Interviewer: The target is a bacterial blue (type 1) copper domain-containing protein: MNISAADDSFSPRTITIAKGSTVTWTNTGAMQHTVTADGGSFDTGLSPGANFSRTFTTAGTYPYYCRFHGAPGGVGMSGVITVMP

The starting nanobody, with residues numbered sequentially along each chain: QVQLQESGGGLVQAGGSLRLSCATSTHISSLKFMAWFRQAPGKEREFVAVLDVDLDITDYANSVKNRFTISRDNAKNTVYLQMNSLKPEDTAVYYCAALYLRYGGRSSRLYYNWGQGTQVTVSS

Predicted complex (target, then binder):
């Protein structure tokens, strides 16, 4: 499952995946980003052209944001990963 | 609250270089973002560069990308702005700022800890 981190947005902003699925973020823009979970379970830089992958094994809702362009709680550059039961 | 003091400003010809310094009253590791903003007369303060202290990564305004570099020296509690290939439009008062929040590093509205500023004047 692929998410594009462009300047000021994650696309798709919301996704729903099965347990054990891997999500890959790719920075397709020109700015520095991060992929940062609201709850703190991941927090990584994402430079232009770089990617970051994470496998989700636990059902739940994982809101996240870019520390430069967003904030916790769905503000600004942000997204949500929903992992099905 | 952290106290910030900028230095290193001055008059320089277009194409020249300057390095600004920002001395902090605390360990840089106690902060979440360190940033440089600038303000020309009659204009709003604008973002220049930011350092995410925890992740040790940086971001820049498009107008200064590849010409300016933000960096730090933790032992000296000092953040720098290396400014190369200076242009007359870089003329401004440059402000160092610090942010304790883990987010919002590019938003001037979220910064409440500012230095007094240092003047940079680039002549053509």
């Amino acid at each position: 499952m692929n998410i594009s981190a462009a300047d000021d947005s994650f696309s798709p902003r919301t996704i729903t995946i099965a347990k054990g699925s891997t999500v890959t973020w790719t920075n397709t823009g020109a700015m520095q980003h991060t992929v940062t979970a609201d709850g703190g379970s991941f927090d990584t830089g994402l430079s232009p052209g770089a990617n970051f992958s994470r496998t989700f094994t636990t059902a739940g809702t994982y809101p996240y944001y870019c520390r430069f362009h967003g904030a916790p709680g769905g503000v600004g550059m942000s997204g949500v990963i929903t992992v099905m039961p | 609250q952290v106290q910030l003091q900028e230095s290193g400003g001055g008059l320089v010809q277009a194409g020249g270089s300057l390095r600004l310094s920002c001395a902090t009253s605390t360990h840089i590791s106690s902060l979440k973002f360190m940033a440089w903003f600038r303000q020309a007369p009659g204009k709003e303060r604008e973002f220049v560069a930011v350092l995410d202290v925890d992740l040790d990564i940086t971001d820049y305004a498009n107008s200064v990308k590849n010409r300016f570099t933000i960096s730090r020296d933790n032992a000296k509690n000092t953040v720098y702005l290396q400014m190369n290939s200076l242009k007359p439009e870089d003329t401004a008062v440059y402000y160092c700022a610090a942010l304790y929040l883990r987010y919002g590093g590019r938003s001037s509205r979220l910064y409440y800890n500012w230095g007094q500023g240092t003047q940079v004047t680039v002549s053509s």

Designer: All structures here, and all verdicts on whether a change strengthens, weakens or preserves binding, are computed rather than measured.

Interviewer: Does binding get better or worse with L55P in the nanobody's CDR2?

Designer: Much worse, the prediction says. L55 rests against the target's T34 and D43, and with proline no reliable bound arrangement emerges. Proline shortens the side chain's reach and constrains the backbone, and either could matter.

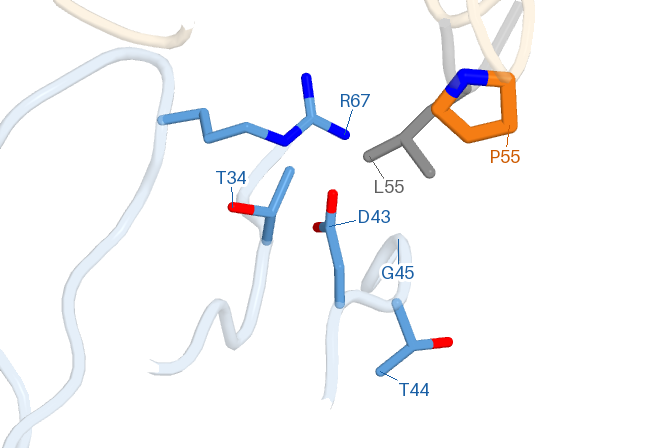
L55P near target T34 and D43, with the old side chain gray, the new one orange and target residues blue. Here and below, any dashes link polar atoms that lie close in one sampled model; the discussion ignores those that don't recur across predictions.

Interviewer: Pick the word for I57H, also in CDR2: stronger or weaker?

Designer: Weaker, as modelled. I57 lies against the target's Q32 and F68, while the histidine variant's placement is uncertain. A polar ring probably suits F68 less than a hydrocarbon side chain does.

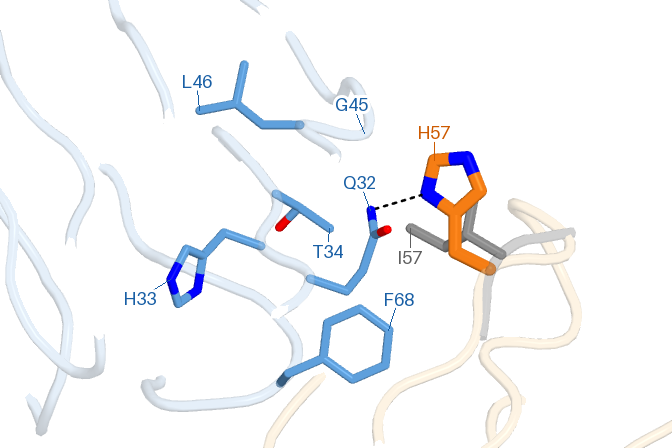
I57H beside target Q32 and F68.

Interviewer: I need a binder at least as good as the baseline, still our starting design. Does L55T clear that bar?

Designer: No, it is predicted to fall far short, with no dependable docking. Threonine is shorter and more polar than leucine, so it may fail to cover the target's T34 and D43.

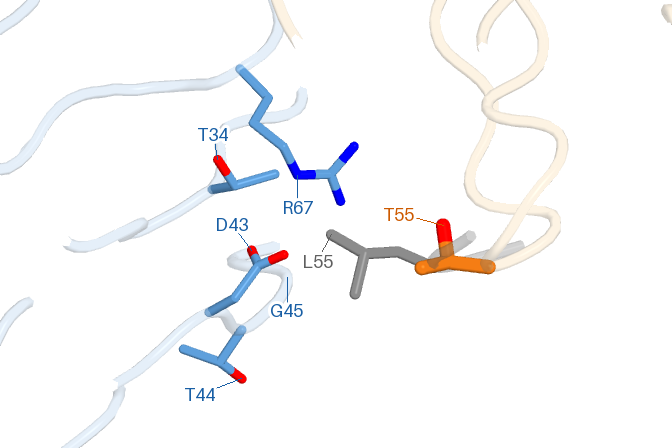
L55T with target T34 and D43.

Interviewer: Is T58R, in CDR2, bad news for binding?

Designer: Neither good nor bad, computationally. Threonine and arginine both only graze the target's Q32, so the added charge seems to find little to do. The baseline keeps T58.

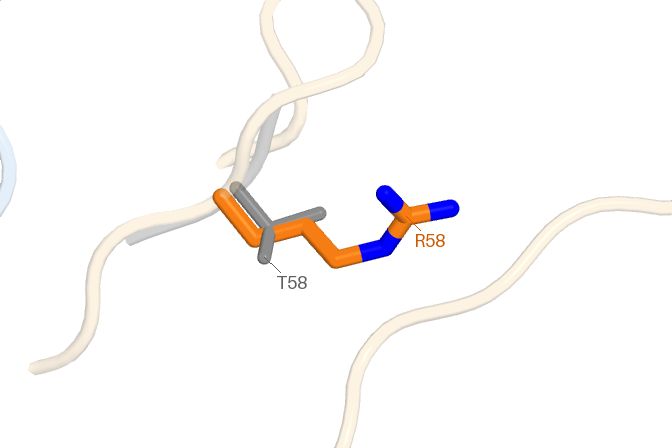
T58R, with no target residue close enough to draw.

Interviewer: True or false: the L55Q variant binds less tightly than the baseline.

Designer: True in the prediction, though the drop is smaller than with proline or threonine. Its position on the target is unresolved. Glutamine may keep some of leucine's reach toward target T34 and D43 while lacking its nonpolar tip.

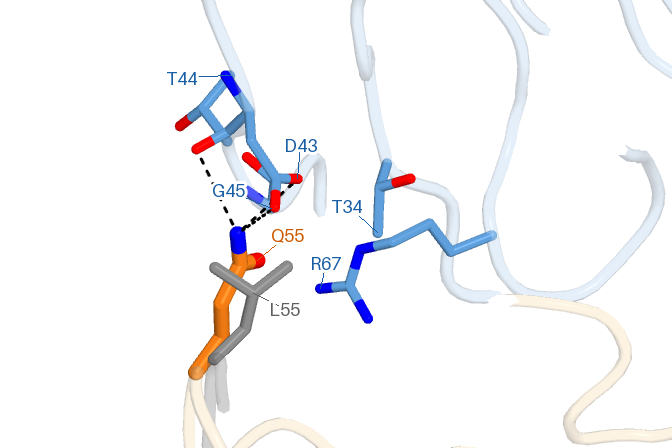
L55Q near target T34 and D43.

Interviewer: Does binding to the target get worse or better with the I57K variant?

Designer: Far worse, by the model, which cannot settle on a complex. Lysine puts a charge where isoleucine meets the target's Q32 and F68, and burying it there would plausibly be costly.

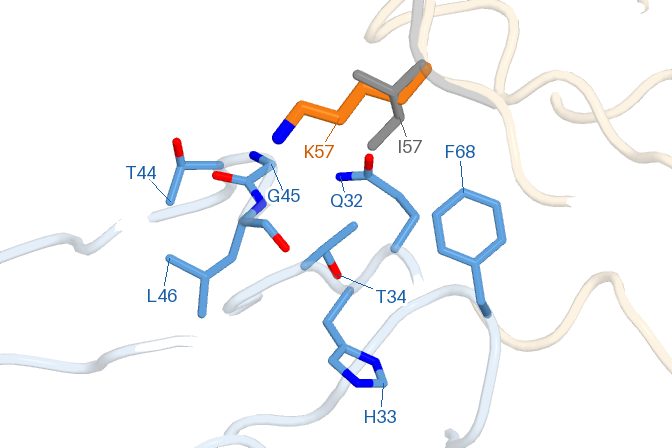
I57K laid onto the baseline's pose, beside target Q32 and F68.

Interviewer: And R106F, in CDR3: stronger or weaker?

Designer: Predicted weaker. R106 leans on the target's F68 and H69. Phenylalanine might seem a natural partner for those rings, but it yields no trustworthy arrangement. Arginine's flexible reach or its charge may be needed.

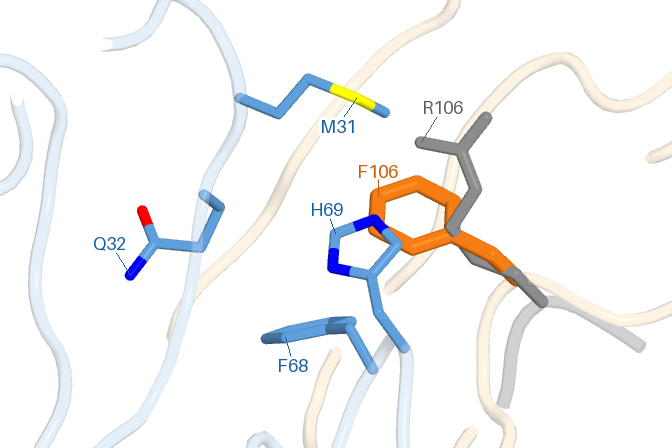
R106F alongside target F68 and H69.

Interviewer: Does L55V at least match the baseline?

Designer: No, its computed binding falls well short, and its docking is unclear. Valine is nonpolar but shorter and branches nearer the backbone. With the other substitutions here, this suggests that leucine's shape matters against target T34 and D43, as well as its greasiness.

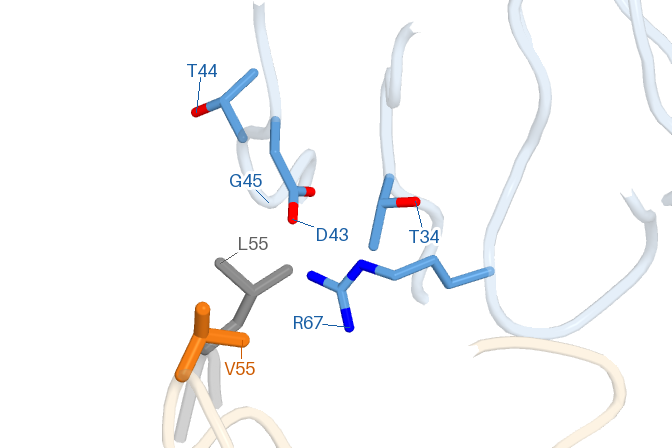
L55V next to target T34 and D43.

Interviewer: Is I57L bad news?

Designer: No, it's predicted good news, and it becomes the baseline. Leucine keeps isoleucine's contacts with target Q32 and F68, while the binder's L55 gives up target D43 and touches R67. Moving the branch point may let the loop sit more comfortably.

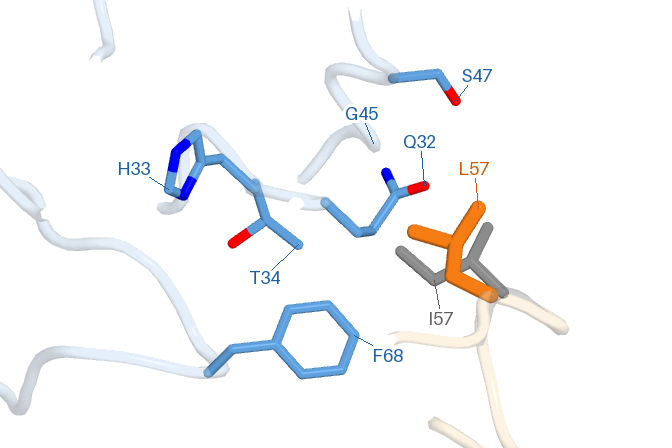
I57L against target Q32 and F68.

Interviewer: True or false: adding D59Y, in CDR2, loosens binding.

Designer: True, and by a large predicted margin. D59 hydrogen-bonds to the backbone of target Q32 and touches Q32 and F68. With tyrosine, no credible complex appears, perhaps because the bulky ring cannot reproduce that short polar link.

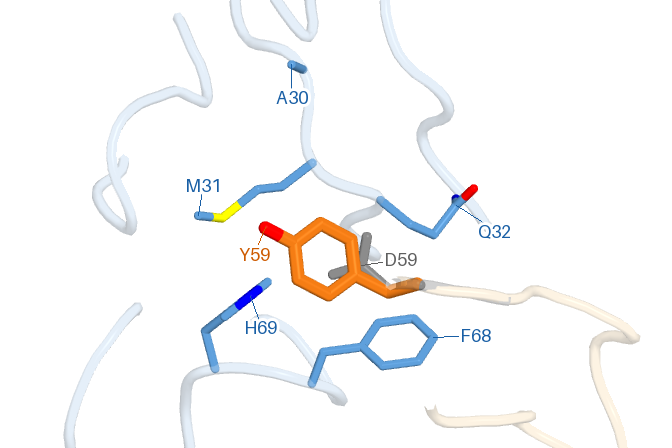
D59Y laid onto the baseline's pose, near target Q32 and F68.

Interviewer: Better or worse with D54Y, in the same loop?

Designer: Much worse, as computed. D54 forms a salt bridge with target R67, whereas tyrosine merely rests against it. The binder's R106 gains a contact with target M31, but its L55 loses R67 and its D59 loses F68. Packing apparently cannot replace this charge pair.

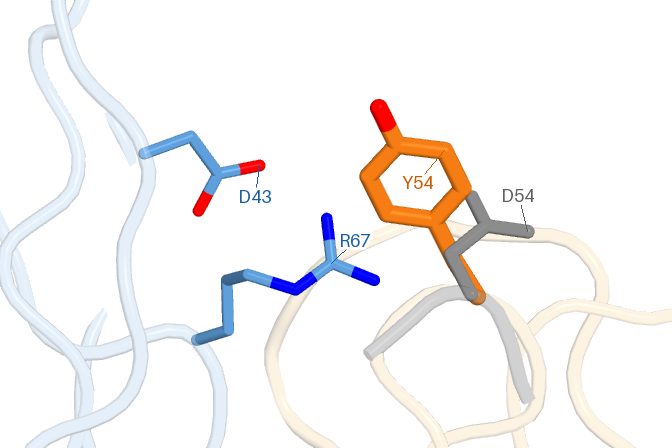
D54Y with target D43 and R67.

Interviewer: Stronger or weaker for Y103L, in CDR3?

Designer: Far weaker in the model. In the baseline, Y103 spreads across the target's Y65, A71 and P72, and the leucine variant has no well-defined placement. Aromatic rings often stack well on proline, which leucine may be unable to imitate.

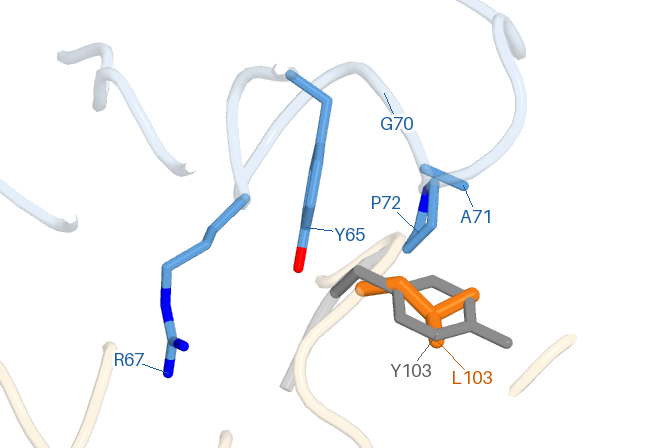
Y103L near target Y65, A71 and P72.

Interviewer: Is D54W at least as good as the baseline?

Designer: No, it is expected to fall far below, and its bound position is in doubt. Like tyrosine, tryptophan removes the salt bridge to target R67 and adds bulk, so either could be responsible.

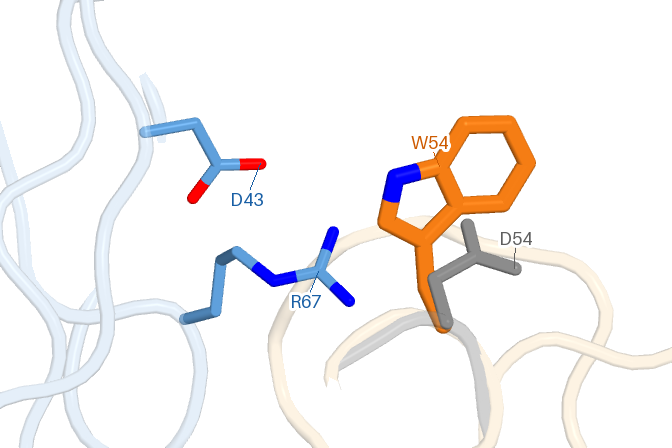
D54W beside target D43 and R67.

Interviewer: Is Y103R bad news for the binder?

Designer: Yes, very bad news in the prediction, with no convincing fit. Arginine is long but charged, and presumably a poor match for the target's largely nonpolar Y65, A71 and P72. Neither replacement supplies tyrosine's ring.

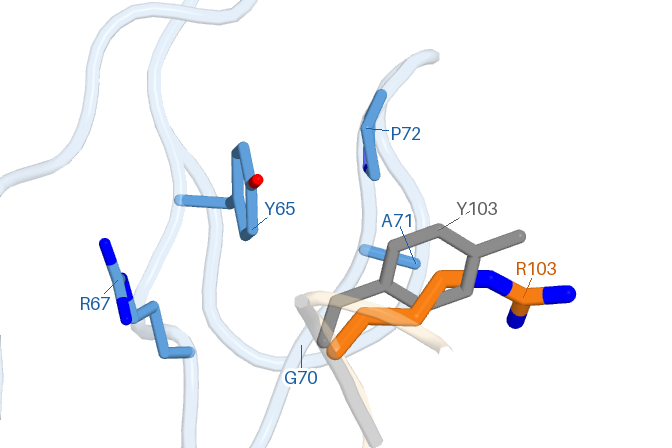
Y103R with target Y65, A71 and P72.

Interviewer: True or false: the S108E variant, changed in CDR3, binds less tightly than the baseline.

Designer: False; it is predicted to bind more tightly, and the mutation is carried forward. Neither serine nor glutamate touches the target consistently, and the only contact change is that the binder's D59 leaves target F68. The contacts don't explain this gain.

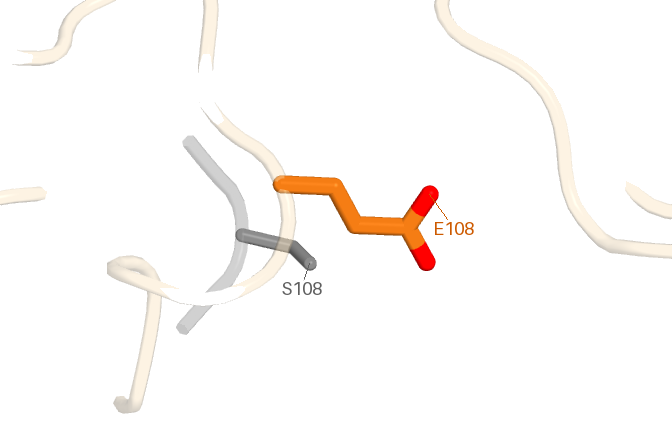
S108E, with no target residue near enough to show.

Interviewer: Does binding get better or worse with D52L, in CDR2?

Designer: Better, according to the prediction, so it joins the baseline. D52 makes a salt bridge with target R67 and touches F68; leucine gives up the bridge and nestles against both. The binder's L55 loses its R67 contact, and its D54 now lies near the target's like-charged D43. Since D54 still pairs with R67, a nonpolar cover for F68 and the arginine's stem may be worth more than a second acid.

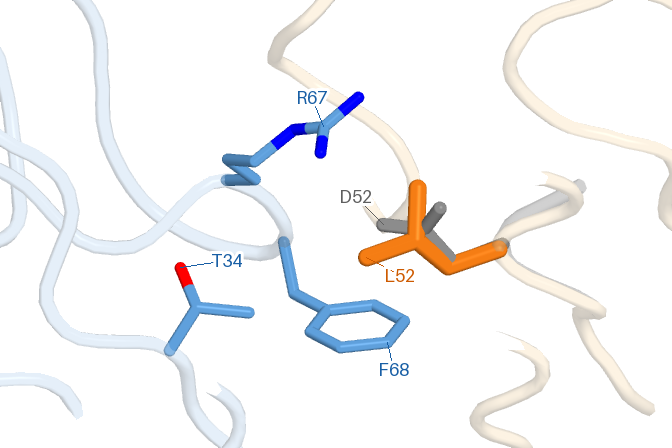
D52L against target R67 and F68.

Interviewer: Which design is best overall?

Designer: The one combining I57L, S108E and D52L. It has a confidently modelled interface and far better predicted binding than the start: QVQLQESGGGLVQAGGSLRLSCATSTHISSLKFMAWFRQAPGKEREFVAVLLVDLDLTDYANSVKNRFTISRDNAKNTVYLQMNSLKPEDTAVYYCAALYLRYGGRSERLYYNWGQGTQVTVSS

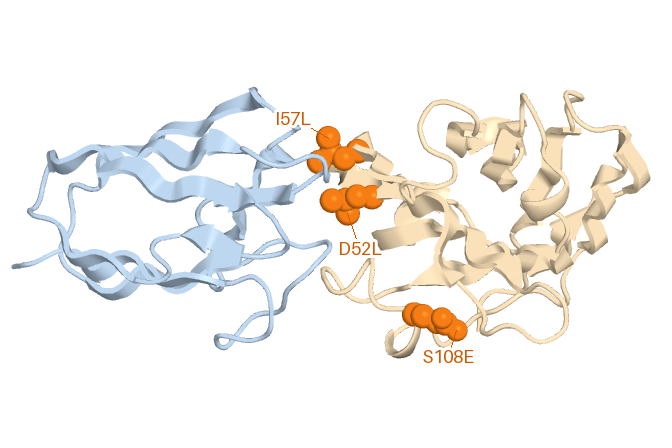
The final complex, with the target pale blue, the binder pale orange and side chains that differ from the start as orange spheres.

Interviewer: What does this target want from a binder?

Designer: The predictions favor a nonpolar surround for target R67 and F68. The binder's F33 and L52 touch both, and V50 and L57 add to the cover of F68. They also favor aspartate at binder position 54 for the salt bridge to R67, aspartate at 59 for the backbone of target Q32, tyrosine at 103 over target Y65, A71 and P72, and arginine at 106 against F68 and H69.

The modelled interface also has the binder's R102 paired with target D43, its K65 bonded to the backbone of target A30, and its G104 and G105 making backbone bonds to the R67–F68 stretch, though no variant tests these. Glutamate is favored at binder position 108 for unclear reasons, and 58 tolerates arginine.

In the binder, the predictions argue against polar or charged residues at 57, large rings at 54 or 59, and losing the ring at 103. They also discourage shorter or more polar replacements for L55, although those comparisons precede the loss of its direct contacts in the final design.